Target, the flagellar secretion chaperone FliS from Bacillales: MINSPYQKYQQSSVQTATSSQLVIMLYEGAIRFTKAGIEGIKKRNYEMANNNLKKAQAIIHELIASLNHNYEISKNLVVIYEYMLHLLIQSNVKKDEALANEVLEHLSELREAWKQAAKQSVGQLQTGAGSF

Starting binder, a nanobody (VHH): EVQLVESGGGTVQPGGSLRLSCEVSGTISKINIVGWDRQAPGKQRELVATIASTGRIDYADSVKGRFAISRDKDKNTVYLEMNNLKPEDTAVYYCDVPQYSIRTLTSIRSWGQGTQVTVSS

The site is a largely helical surface of FliS where nonpolar and aromatic residues, including Ile73, Leu77, Val79, Ile80, Tyr83 and Leu110, lie among polar and acidic ones. The starting nanobody meets it with Lys30, Ile31 and Ile33 of CDR1, Thr54 of CDR2, and Tyr100, Ile102 and Leu105 of CDR3. Residues are numbered sequentially along each chain, not by an antibody scheme. All structures and binding effects described here are predicted rather than measured. Each trial makes substitutions in the template, the best binder so far, and is compared with it.

Trial 1 introduces Y100L+I102L into CDR3. Binder Tyr100 rests against target Asn76 and Val79, while Ile102 lies against target Ile80, His106, Glu109 and Leu110 and forms a backbone hydrogen bond to target Tyr6. The pair is disfavored by the calculation, and no reliable pose emerges. Both positions stay hydrophobic, so the loss of a ring or the shift in branching may matter, but the two effects cannot be separated.

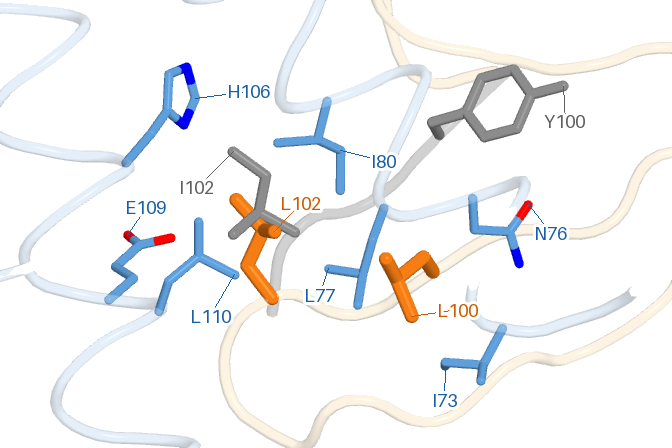
Y100L+I102L near target Asn76, Ile80, His106 and Leu110, with old side chains gray, new ones orange and target residues blue. The close-ups each come from a single predicted structure, whose polar contacts are dashed; the text goes by what most predictions agree on, which may be fewer bonds.

Trial 2 makes S101T+I102Q, changing a serine that only grazes target Ile80 and the isoleucine that sits against Ile80, His106, Glu109 and Leu110. The variant scores below the template and cannot be placed with confidence. A polar amide may be a poor match for target Ile80 and Leu110, although the added branch at binder position 101 could also contribute.

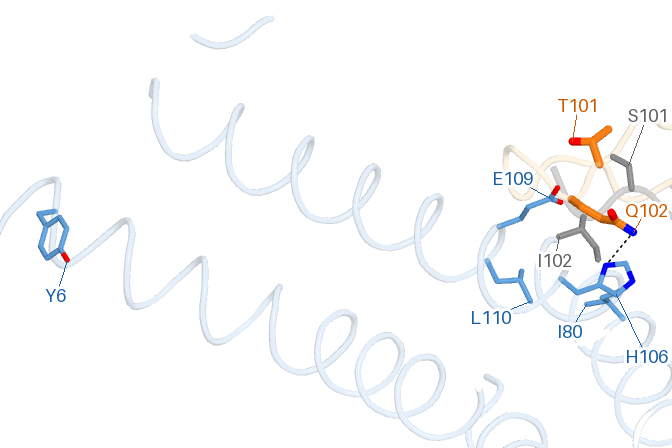
S101T+I102Q with target Tyr6, Ile80, His106, Glu109 and Leu110.

In trial 3, Y100F+T104K removes the hydroxyl from the ring that meets target Asn76 and Val79 and puts a long cation in place of a threonine that brushes target Pro5. This design is inferior by the score. Its binding geometry is uncertain, so the contacts do not reveal which substitution is responsible.

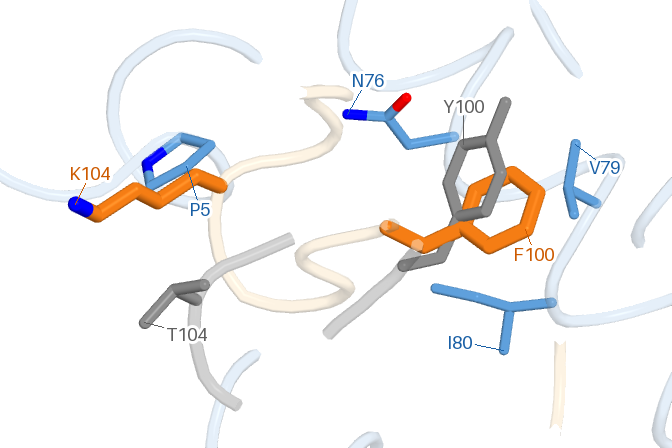
Y100F+T104K, laid onto the template's pose, near target Pro5, Asn76, Val79 and Ile80.

Trial 4 takes Y100F alone, keeping the ring that lies on target Asn76 and Val79. It scores below the template, again without a dependable pose. Removing the hydroxyl is therefore enough to lower the prediction. The contacts do not explain why, since binder Tyr100 shows no hydrogen bond to the target.

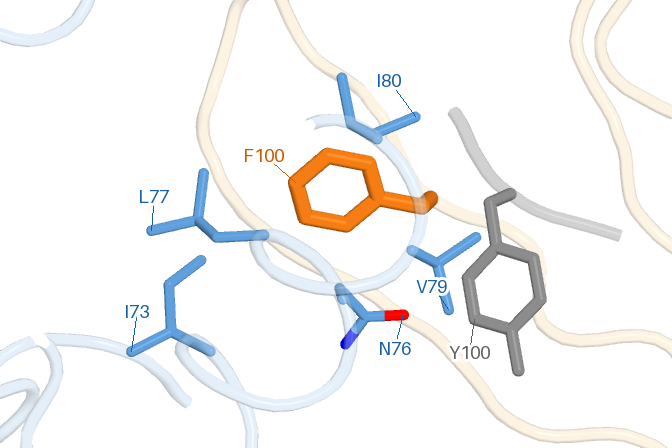
Y100F with target Ile73, Asn76, Leu77, Val79 and Ile80.

Trial 5 combines I102L+R103Y. Binder Ile102 contacts target Ile80, His106, Glu109 and Leu110, and Arg103 makes only glancing contact with target Tyr6 and Glu109. The calculation disfavors the combination and leaves its placement unresolved. Leucine may fit the site less well than isoleucine, or the loss of a positive charge near Glu109 may be costly.

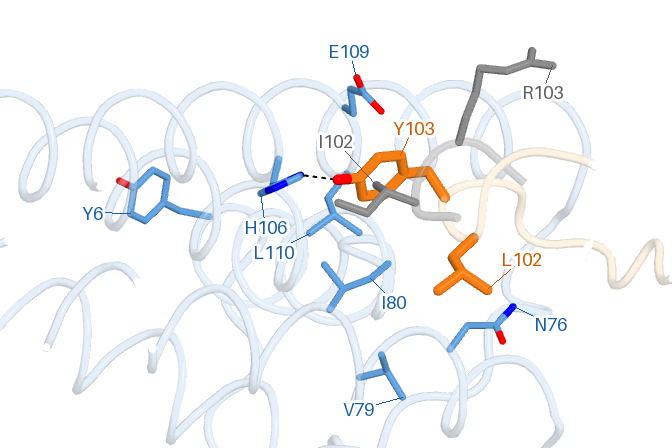
I102L+R103Y near target Tyr6, Ile80, His106, Glu109 and Leu110.

Trial 6, Y100V, exchanges the tyrosine over target Asn76 and Val79 for a short, branched side chain. The result is inferior by the score, with no well-defined complex. Neither a smaller aliphatic residue nor the bare ring matches tyrosine, which suggests that its full length and polar tip suit this position.

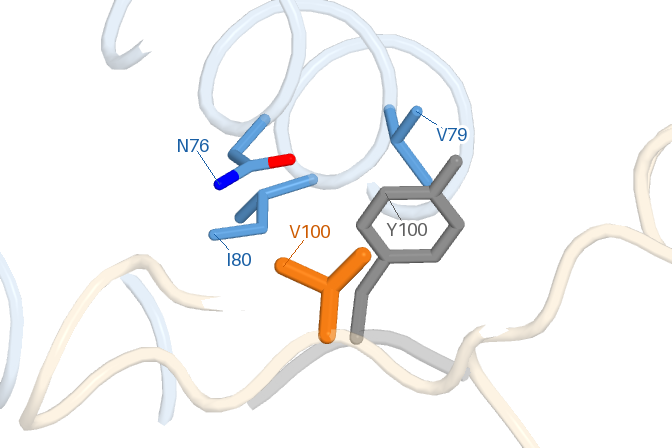
Y100V beside target Asn76, Val79 and Ile80.

Trial 7 applies R103H+L105S. Binder Arg103 is marginal to the interface, whereas Leu105 nestles among target Pro5, Tyr6, Ile73 and Leu77 and hydrogen-bonds through its backbone to target Asn76. The variant scores far below the template, and its pose is unreliable. Serine could still make the backbone bond but offers little nonpolar surface, a plausible cause of the drop, though the histidine may share in it.

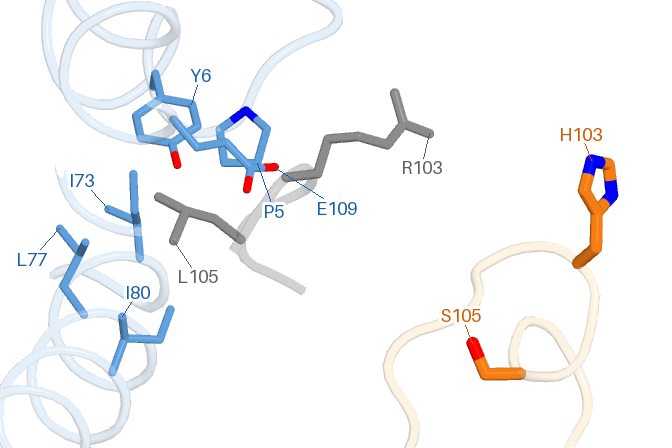
R103H+L105S, laid onto the template's pose, with target Pro5, Tyr6, Ile73, Leu77 and Glu109.

Trial 8 pairs K30R+T104V. Binder Lys30 forms a salt bridge with target Glu102, and Thr104 lightly contacts target Pro5. The pair is strongly disfavored by the calculation, which finds no convincing arrangement. Arginine keeps the charge and valine keeps the approximate shape, so the template's contacts give no clear reason for so large a loss.

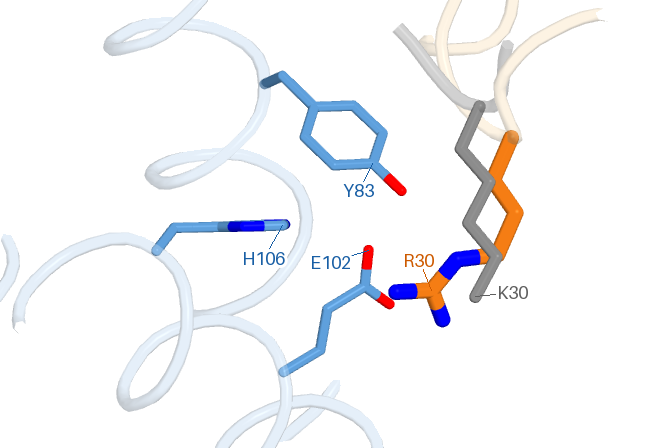
K30R, laid onto the template's pose, near target Tyr83, Glu102 and His106.

Trial 9 makes the single substitution S107K, at a CDR3 serine that just reaches target Asn76. This design is superior by the score and becomes the template. Binder Lys107 forms a salt bridge with target Glu72, and the likely benefit is that a long, positive side chain reaches an acid that serine leaves unpaired. Contacts near the target's N-terminus also shift: the binder Ile102 backbone now bonds to target Tyr9, and binder Leu105 gains contact with target Lys8 and Tyr9.

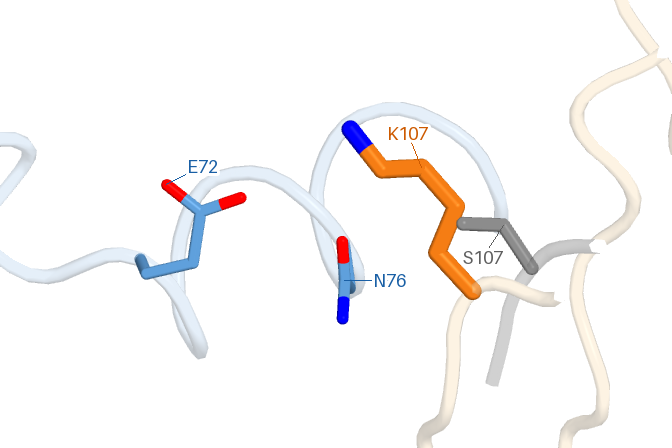
S107K with target Glu72 and Asn76.

Trial 10 introduces I102V into the Lys107 template. The isoleucine lies against target Ile80, His106, Glu109 and Leu110, with its backbone bonded to target Tyr9. The variant scores far below the template and has no trustworthy pose. Valine is only one carbon smaller, so the interface of this template may have little tolerance for reduced packing.

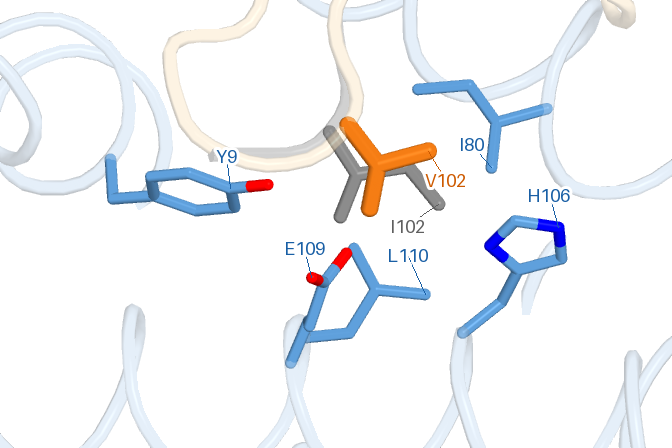
I102V among target Tyr9, Ile80, His106, Glu109 and Leu110.

Trial 11 makes T54H+L105A. Binder Thr54 sits against target Tyr83 and His86, and Leu105 contacts target Lys8, Tyr9, Ile73, Asn76 and Leu77. The design is markedly inferior by the score, and the model cannot settle where it binds. As in trial 7, shortening Leu105 accompanies a large loss, consistent with a need for nonpolar bulk there. In neither trial, however, is that change made alone.

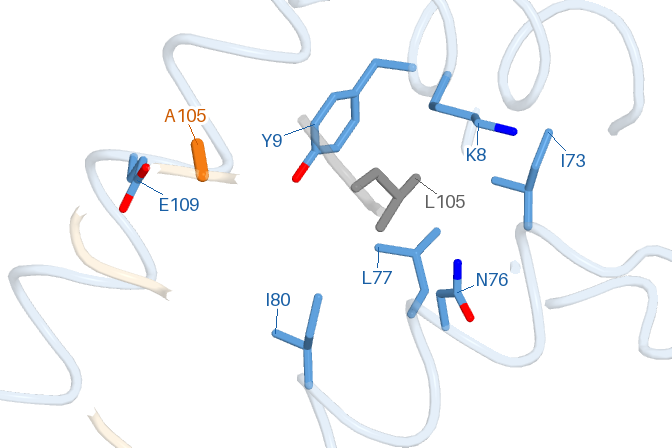
L105A, laid onto the template's pose, with target Lys8, Tyr9, Ile73, Asn76 and Leu77.

In trial 12, I31F+K107Y places aromatic rings at a CDR1 isoleucine that meets target Ile80 and Tyr83 and at the lysine paired with target Glu72. The calculation strongly disfavors the variant and yields no secure pose. Tyrosine cannot form the salt bridge, and phenylalanine may crowd the neighboring target side chains. Either change could account for the result.

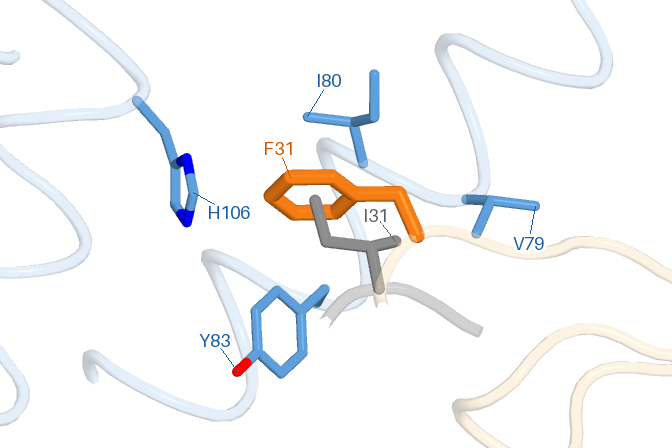
I31F near target Val79, Ile80, Tyr83 and His106.

Trial 13 combines T54Y+I102V, changing the CDR2 threonine beside target Tyr83 and His86 and the CDR3 isoleucine against target Ile80, His106, Glu109 and Leu110. The pair scores above the template, and both substitutions are carried forward. Binder Tyr54 keeps the threonine's partners and adds both packing and a hydrogen bond with target Glu82. Binder Val102 retains the isoleucine's contacts, including the backbone bond to target Tyr9.

Because this design differs from that of trial 10 only by T54Y, the recovery can be credited to the tyrosine. Its ring and hydroxyl probably anchor CDR2 firmly enough for the smaller residue at position 102 to be tolerated.

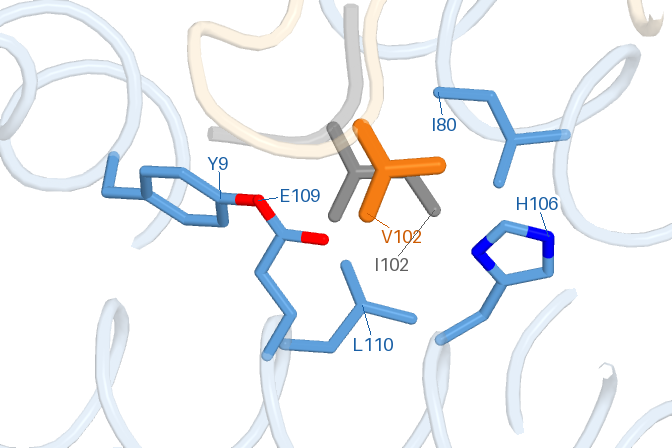
I102V with target Tyr9, Ile80, His106, Glu109 and Leu110.

Trial 14 applies P98D+V102P. Binder Pro98 has no persistent contact with FliS, while Val102 lies against target Ile80, His106, Glu109 and Leu110 and bonds through its backbone to target Tyr9. The pair is strongly favored by the calculation and becomes the template. Binder Pro102 keeps all four packing partners without the hydrogen bond, and Asp98 makes no steady contact with the target.

Elsewhere, binder Ile31 gains target His106, binder Tyr100 gains target Ile80, and binder Leu105 gains target Ala113 while losing Leu77. These shifts suggest that the binder seats differently. Proline at 102 may hold CDR3 in a suitable conformation, and replacing proline at 98 may relax the base of the loop, but their shares cannot be distinguished.

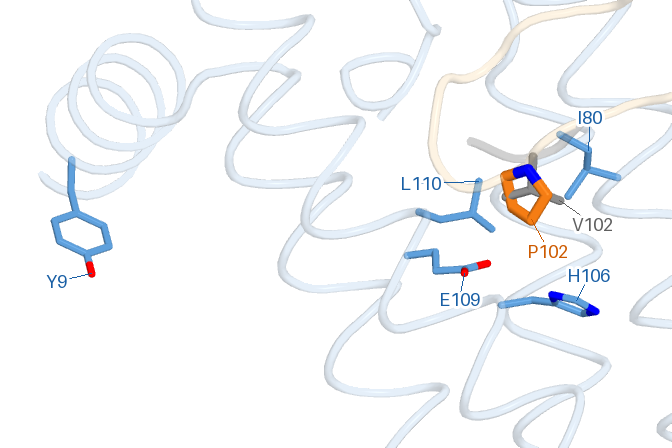
V102P with target Tyr9, Ile80, His106, Glu109 and Leu110.

Trial 15 makes P102I+K107S, restoring the starting residues in place of the proline against target Ile80, His106, Glu109 and Leu110 and the lysine paired with target Glu72. It scores below the template, which is retained. Binder Ile102 bonds through its backbone to target Tyr6 but does not pack against Glu109, and Ser107 makes a hydrogen bond to target Asn76 instead of the salt bridge.

Binder Tyr54 gains a backbone bond to target His86, and Leu105 regains target Tyr6 and Leu77. However, binder Ile31 and Tyr100 both lose target Ile80, and Ile31 also loses His106. The new contacts apparently do not make up for the lost charge pair and packing, though neither reversion is isolated.

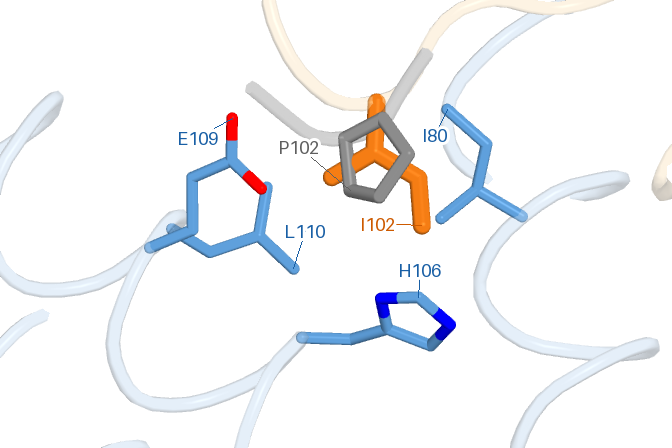
P102I with target Ile80, His106, Glu109 and Leu110.

The best design overall is that of trial 14, which differs from the start by T54Y+P98D+I102P+S107K. It scores far above the starting nanobody and has a confidently predicted interface.

Final binder: EVQLVESGGGTVQPGGSLRLSCEVSGTISKINIVGWDRQAPGKQRELVATIASYGRIDYADSVKGRFAISRDKDKNTVYLEMNNLKPEDTAVYYCDVDQYSPRTLTKIRSWGQGTQVTVSS

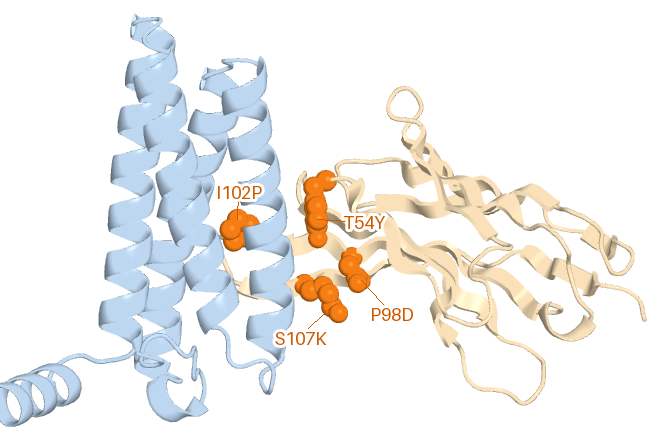
The whole final complex, with the target pale blue, the binder pale orange and the side chains that differ from the start as orange spheres.

The predictions favor a binder that covers the nonpolar center of this FliS surface with closely fitted side chains. Binder Ile31 and Ile33 serve target Val79, Ile80, Tyr83 and His106, and Tyr100 spans target Asn76, Val79 and Ile80. Position 102 takes a compact, nonpolar residue against target Ile80, His106, Glu109 and Leu110, with proline, accompanied by Asp98, in the best design. Binder Leu105 supplies bulk against target Ile73 and Ala113 and a backbone bond to Asn76.

Around this center, the predictions favor partners for the target's acids. Binder Lys107 pairs with Glu72, Lys30 with Glu102, and Arg56 with Glu82, while Arg103 lies against Glu109. Tyrosine at binder position 54 suits its site by combining a hydrogen bond to target Glu82 with packing on Tyr83 and His86.

The calculations argue against phenylalanine or valine at binder position 100, and against valine at 102 without the support of Tyr54. On the less direct evidence of paired substitutions, they also discourage shrinking Leu105, placing leucine or glutamine at 102, enlarging Ile31, replacing Lys30 with arginine, and removing the charge at 107.